Substitutions in a minibinder against a peptidase MA-like protein

The binder covered a mostly helical surface of the peptidase MA-like domain-containing protein from a Desulfobacterales bacterium, where aromatic and aliphatic side chains lay beside a pair of histidines and a loop bearing charged residues. All structures and binding effects described here were predicted by computation, and none was measured in a laboratory.

Target sequence: MAKTTQKHFETFKAECEKWVERYGLKDWRIHYFHKEALDGCMASYSAKILDRVASMFLNPDWKKTTITDYDLKQSAFHEVSHLFFSRIWMLAMDRFACERDIDEEIHVFIRTLENVLWHENKS

Starting binder sequence: SKRDLAIILIQIIIDLIIDVSRIVREDRDDDDGDDDDRKKRRRDFDKLRGKLDADFDEMFKAINND

Predicted starting complex, target first:
Amino acid sequence: MAKTTQKHFETFKAECEKWVERYGLKDWRIHYFHKEALDGCMASYSAKILDRVASMFLNPDWKKTTITDYDLKQSAFHEVSHLFFSRIWMLAMDRFACERDIDEEIHVFIRTLENVLWHENKS
Amino acid sequence: SKRDLAIILIQIIIDLIIDVSRIVREDRDDDDGDDDDRKKRRRDFDKLRGKLDADFDEMFKAINND
């Protein structure tokens, strides 16, 4: 087992912030902690979706023998991607949400992706 | 490439729309509230979550192999 260092946490946080910008999530208030993840994973997030507040956790204790920048960046991407999909996921699990609510959120989602991904090629 | 990223994201979104719509339709059509139906719905969502996690991993690999 390897322990994540402060430098590892800084890499994780910076990568999270990069993906927060790329996904257009800057209206979220995001807090970063170098503390045990909620379910013991290498990293995790929690979100109050209606408040647009999230917490990102990097676990100090990883189950790997080595910790690479790739692993840290993959973990950051993974958690921010879940945050990006979080409202659709909440609606999908809501017993009373109808197909119309889901379709509407998906259209907003696709439009956001077009703006984020296609406009990155302009500059 | 950014085009490759967009294609992968669009495919993930399309698959998610199809799977979520199926689960929602099946839940509305099944009104008896059976415990087995609730367990099936939970298993379906767990599978969808796992598929989404795998898609994120594939997406990251594609981004970093450019």
């Amino acid at each position: 087992m390897a322990k994540t260092t402060q430098k590892h946490f800084e890499t994780f946080k910076a990568e999270c912030e990069k993906w927060v910008e790329r996904y257009g999530l800057k209206d979220w208030r995001i807090h970063y902690f170098h503390k045990e993840a909620l379910d013991g994973c290498m990293a995790s997030y929690s979100a109050k979706i209606l408040d647009r507040v999230a917490s990102m956790f990097l676990n100090p204790d990883w189950k790997k023998t080595t910790i690479t920048d790739y692993d840290l960046k993959q973990s950051a991407f993974h958690e921010v991607s879940h945050l990006f999909f979080s409202r659709i996921w909440m609606l999908a699990m809501d017993r009373f949400a109808c197909e119309r609510d889901i379709d509407e959120e998906i259209h907003v989602f696709i439009r956001t992706l077009e703006n984020v991904l296609w406009h990155e090629n302009k500059s | 490439s950014k085009r490759d990223l967009a294609i992968i994201l669009i495919q993930i979104i399309i698959d998610l729309i199809i799977d979520v719509s199926r689960i929602v339709r099946e839940d509305r059509d099944d009104d008896d509230g059976d415990d087995d139906d609730r367990k099936k719905r939970r298993r379906d969502f767990d599978k969808l979550r796992g598929k989404l996690d795998a898609d994120f991993d594939e997406m990251f690999k594609a981004i970093n192999n450019d």

The 66-residue binder began with two helices on this surface. From helix 1, I13 lay against target F85, F109 and L113. From helix 2, F56 met target S81, H82 and F85, while F60 met target Y70, K73, Q74 and F77. A script chose the substitutions, and each trial was compared with the parent sequence, the best design up to that point. Residues belong to the binder unless marked as the target's.

Trial 1 combined F56Y and N64D, and the binder's predicted hold on the target was weaker. F56 had rested on target S81, H82 and F85, and N64 on target Y70, but the variant could not be placed reliably. Burying a tyrosine hydroxyl may have been costly, although the new charge at position 64 could also have contributed.

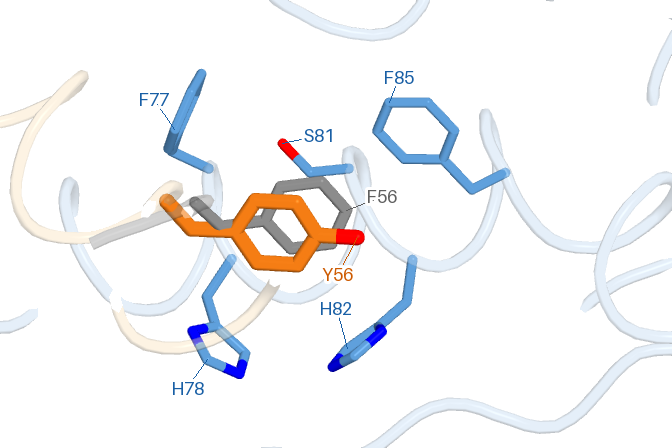
F56Y near target F77, H78, S81, H82 and F85, with the old side chain gray, the new one orange and target residues blue. These views use one predicted model apiece and draw its polar contacts as dashes; only those that persist from model to model count as bonds in the text.

Trial 2 introduced K2N, A6L and F56S, which, per the model, probably lowered affinity. K2 had been near the like charge of target R22, and A6 had touched target L117. No dependable complex emerged. Replacing the ring of F56 with a small polar serine was a plausible cause, though it was not tested alone.

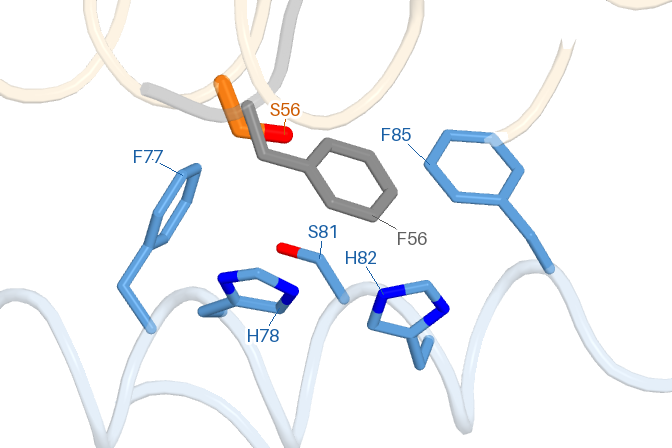
F56S beside target F77, H78, S81, H82 and F85.

In trial 3, given F56M and D57V, predicted binding stayed about level, and the parent sequence was kept. M56 still met target S81 and H82 but exchanged target F85 for F77. V57 gave up a hydrogen bond to target H78 and only grazed target Q74. Elsewhere, I13 gained target F84, and D53 stopped packing against target H78. A flexible hydrophobic side chain thus seemed acceptable at position 56, at least alongside V57.

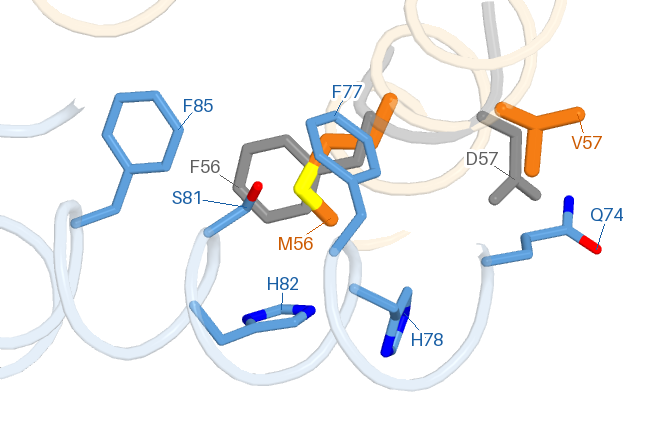
F56M and D57V with target Q74, F77, H78, S81, H82 and F85.

In the D53W variant of trial 4, the modelled hold on the target was weaker. D53 had hydrogen-bonded to target H78 and H82, and with tryptophan the binder's position became uncertain. The histidine pair apparently suited a compact hydrogen-bond acceptor better than a bulky ring.

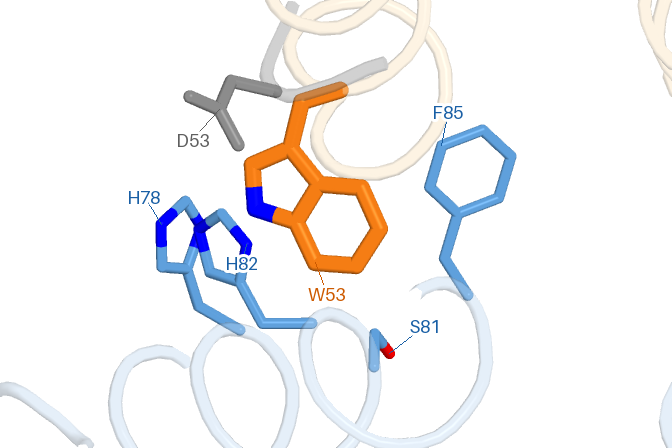
D53W next to target H78, S81, H82 and F85.

Trial 5 paired A6L with L52R, which the model indicated boosted affinity. L52 had made no consistent contact, whereas R52 lay along target H82 and W89, aromatic partners that can suit arginine's flat, charged tip. Position 6 lost its contact with target L117. The binder also shifted: I14 gained target F109 and I17 gained target I88 and W89, while F45 and R49 drew back from their partners. The contacts pointed toward R52 without isolating it, and both substitutions entered the parent sequence.

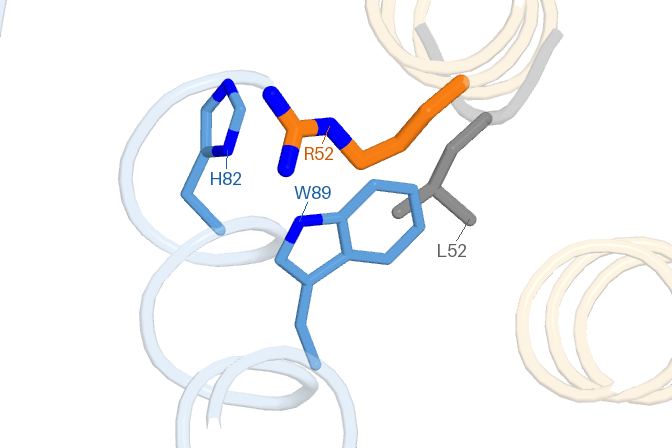
L52R with target H82 and W89.

With R52M in trial 6, computed binding dropped. The arginine had lain against target H82 and W89, and the methionine variant had no trustworthy placement. Since leucine had also failed to engage there, the site probably favored arginine's charge or planar end over a simply hydrophobic chain.

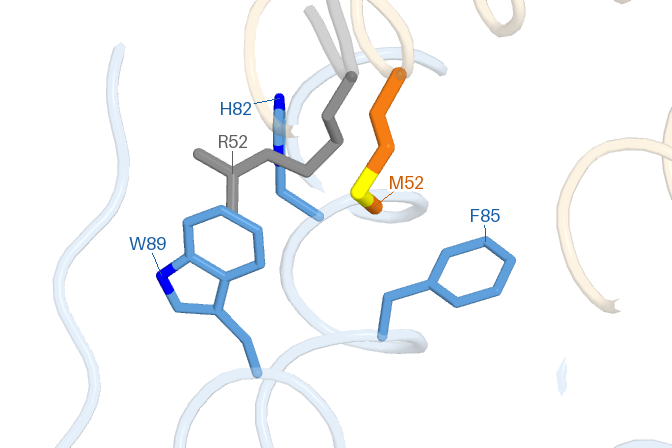
R52M beside target H82, F85 and W89.

Trial 7 brought in L16P and N64M, and the predicted hold was far weaker. L16 had by then been resting on target W89, while N64 only brushed target Y70. The variant's binding arrangement was unresolved. Proline lacks a backbone amide hydrogen and likely disrupted helix 1, although its effect was not separated from that of N64M.

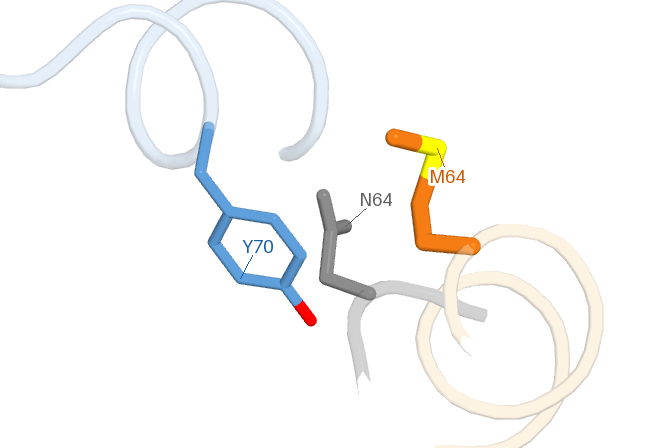
N64M near target Y70.

Trial 8 made I14F, D27A and N64E, and per the model these probably lowered affinity greatly. I14 had fitted against target F109 and I110, D27 had formed a salt bridge with target R95, and N64 had been peripheral. Crowding by the larger ring and removal of the salt bridge were both reasonable explanations, with no reliable structure to distinguish them.

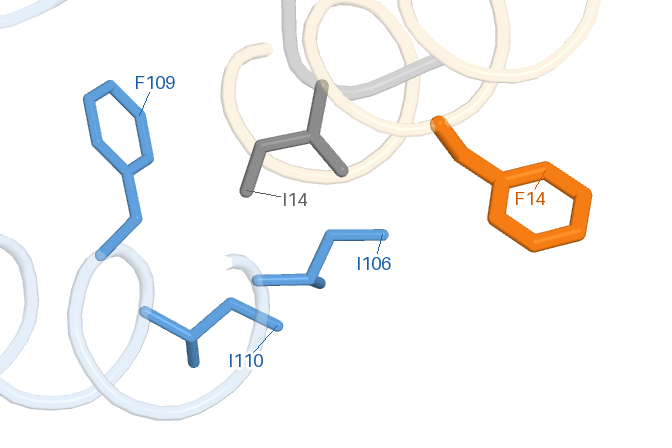
I14F among target I106, F109 and I110.

In trial 9, given L16T, F45L and K61E, predicted binding rose sharply, and all three were carried forward. T16 touched target W89 as leucine had, position 45 remained without a regular partner, and position 61 still only skimmed target Y70. R3 lost its contact with target N121. These contacts did not explain the large gain.

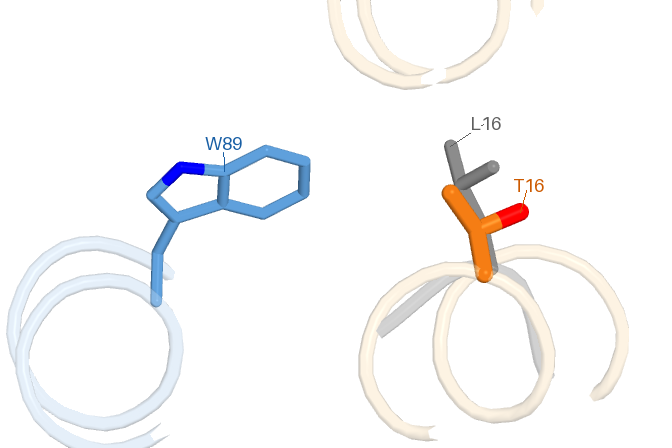
L16T beside target W89.

In the I14K and R25M variant of trial 10, the computed hold was much weaker. I14 had lain against target I110, and R25 had lightly touched target A97 and I102. The model could not settle on a bound arrangement. A lysine charge in a hydrophobic patch was a likely penalty, though losing the arginine may have added to it.

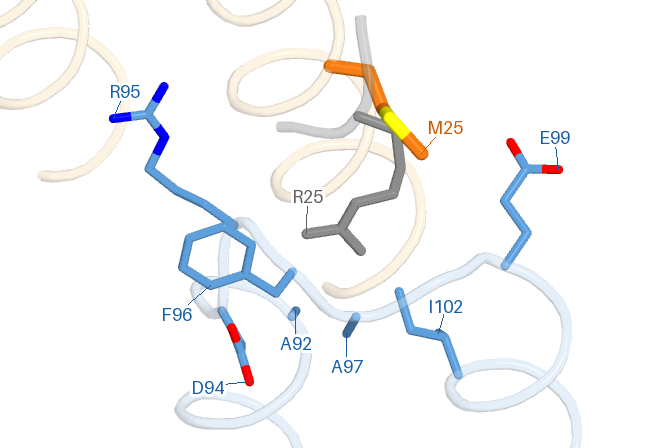
R25M near target A92, D94, R95, A97, E99 and I102.

Trial 11 combined R49Y and F60Y, which were predicted to lower affinity substantially. Y49 settled onto target W89 and M93, which arginine had scarcely reached, and Y60 kept the contacts with target Y70, K73, Q74 and F77. The contacts alone therefore did not account for the loss. One possibility was that the site around position 60 accommodated an added hydroxyl poorly.

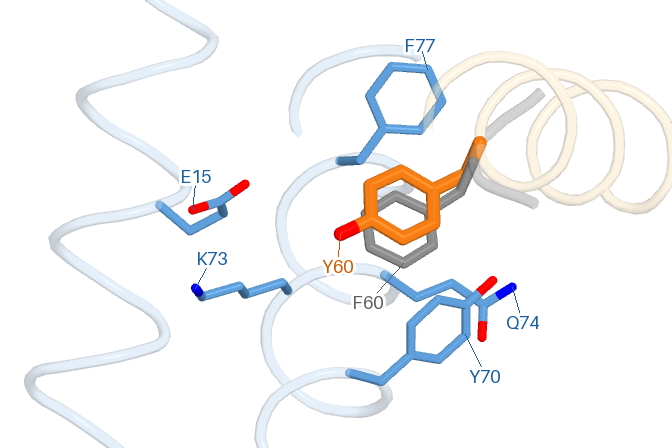
F60Y with target E15, Y70, K73, Q74 and F77.

Given I14L alone in trial 12, modelled binding rose, and the variant became the parent sequence. The side chain moved from target I110 to target F109, I10 gained target F85, and R25 gained a hydrogen bond to the backbone of target A92. Leucine kept isoleucine's size and hydrophobicity with different branching, which may have seated helix 1 better. That reading also fitted the poorer variants carrying phenylalanine or lysine here.

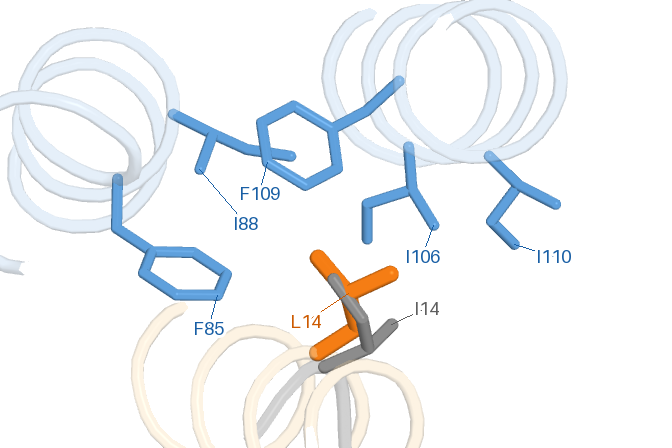
I14L among target F85, I88, I106, F109 and I110.

Trial 13 introduced R3L, I8R and S21G, and the expected hold on the target weakened. Position 3 traded a hydrogen bond to the backbone of target E114 for contact with target L117, and position 8 stayed out of the interface. G21 retained little of serine's packing against target A92 and I102. R25 met target E99 but lost its bonds to the backbone of target A92 and D94, so several losses could have contributed.

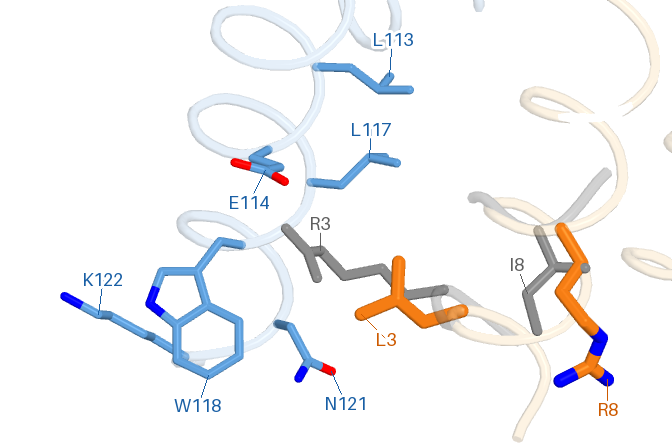
R3L and I8R with target L113, E114, L117, W118 and N121.

Trial 14 tested R3L by itself, and per the model it probably lowered affinity. L3 lay against target L117 and W118, but the bond to target E114 was gone, as were the distant R25 bonds to target A92 and D94. The added hydrophobic contact apparently did not replace a polar anchor that may have helped align the whole helix.

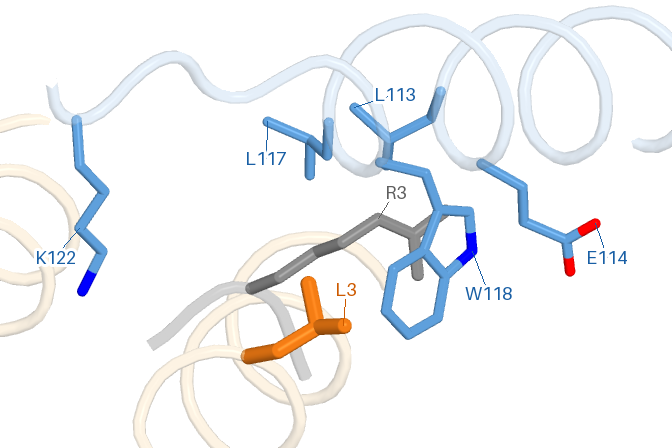
R3L beside target L113, E114, L117, W118 and K122.

With F60L in trial 15, predicted binding dropped steeply. F60 had nestled among target Y70, K73, Q74 and F77, and the leucine variant could not be positioned with confidence. Hydrophobicity alone seemed insufficient at this site, which probably needed the breadth and flatness of the phenyl ring.

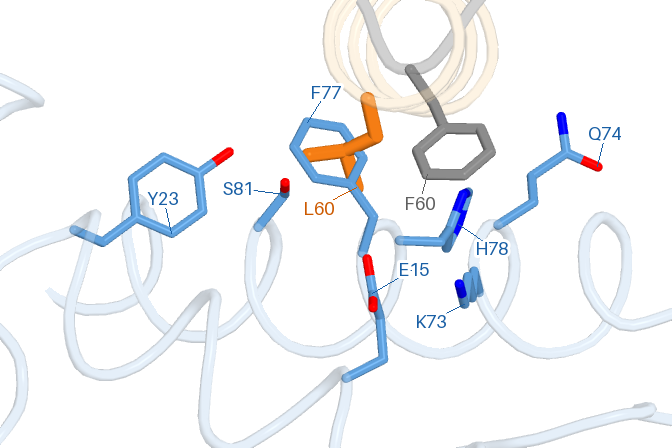
F60L laid onto the parent sequence's pose, with target Y23, K73, Q74, F77 and H78.

In trial 16, the variant carrying D27E, R28E and F60T had a far weaker computed hold. D27 had paired with target R95, and R28 had packed against that residue and hydrogen-bonded to the backbone of target R95 and A97. No credible complex was obtained. Given trial 15, removing the F60 ring might have sufficed, but lengthening D27 and reversing the charge of R28 could also have disturbed the loop contacts.

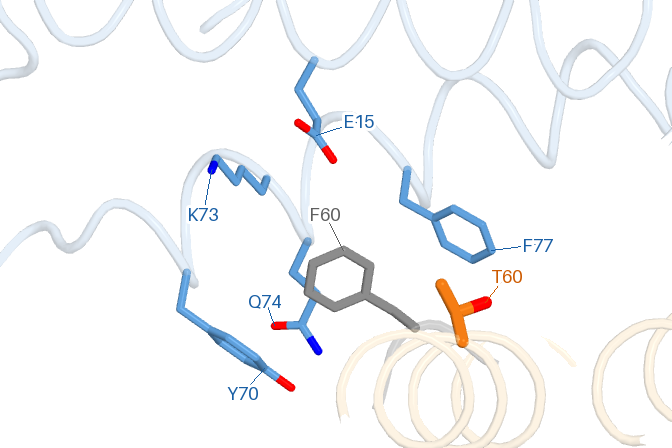
F60T laid onto the parent sequence's pose, with target E15, Y70, K73, Q74 and F77.

Trial 17 joined R3L to G50K, and the model indicated a large fall in affinity. L3 again met target L117 in place of the bond to target E114, and R25 exchanged its bonds to target A92 and D94 for contact with target E99. Neither glycine nor lysine at position 50 engaged the target consistently, leaving it unexplained why the loss exceeded that of R3L alone.

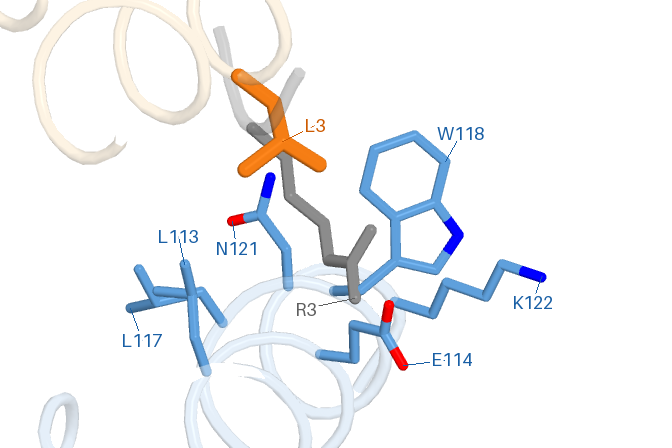
R3L near target E114, L117, W118, N121 and K122.

In trial 18, given L6Y and R52F, modelled binding fell a long way. In the parent sequence, L6 had come to rest on target L117 and W118, and R52 still lay on target H82 and W89. The variant's contacts were too uncertain to read. The result agreed with a preference for arginine at position 52, although tyrosine may also have been too bulky at position 6.

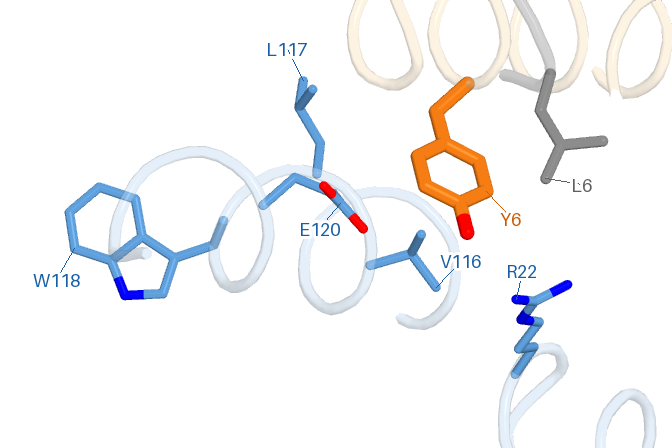
L6Y with target R22, V116, L117, W118 and E120.

Trial 19 made R3E, L6I and V24M, and the predicted hold was weaker. E3 touched target W118 and N121 but lacked the bond to the target E114 backbone. I6 kept target W118 and lost target L117, while M24 met target M93 and R95 as valine had. I10 left target F85, and R25 lost its bonds to target A92 and D94. The resemblance to R3L suggested that losing the arginine contributed.

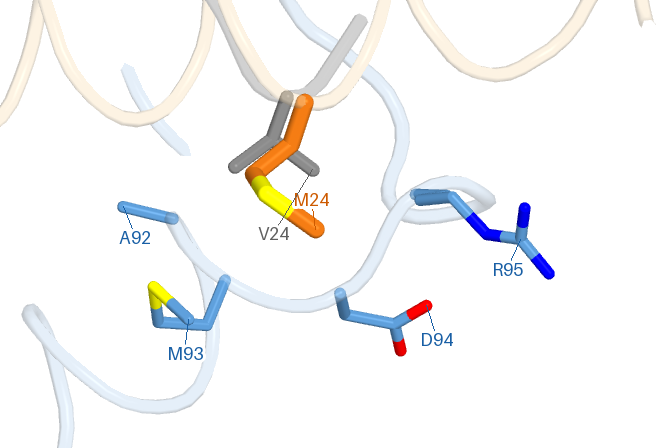
V24M beside target A92, M93, D94 and R95.

The best design overall came from trial 12 and carried A6L, I14L, L16T, F45L, L52R and K61E. It was predicted to bind far better than the starting design, with a confidently modelled interface.

Final binder sequence: SKRDLLIILIQIILDTIIDVSRIVREDRDDDDGDDDDRKKRRRDLDKLRGKRDADFDEMFEAINND

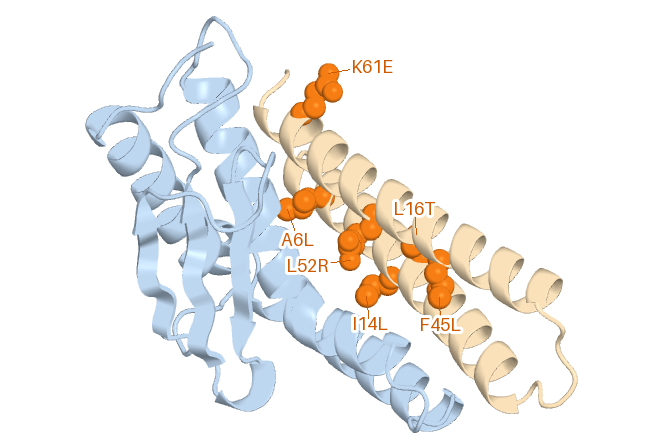
The whole final complex, with the target pale blue, the binder pale orange and side chains that differ from the start as orange spheres.

The predictions favored a largely aliphatic face on helix 1, with L6, I10, I13, L14, I17, I18 and V20 covering a target surface that included F85, W89, I106, F109 and W118. Leucine was the preferred shape at position 14. Polar anchors flanked this face: R3 bonded to the backbone of target E114, R25 and R28 bonded to the target backbone between A92 and A97, and D27 paired with target R95. T16, L45 and E61 were favored as a group, for reasons the contacts did not reveal.

On helix 2, the predictions favored arginine at 52 against target H82 and W89, aspartate at 53 by the target histidines, phenylalanine or possibly methionine at 56, and phenylalanine at 60. Single substitutions argued against leucine at 3 or 60, methionine at 52 and tryptophan at 53. Combined substitutions suggested, less firmly, avoiding proline within helix 1, a charged or aromatic residue at 14, and hydroxyl-bearing side chains at 56 or 60.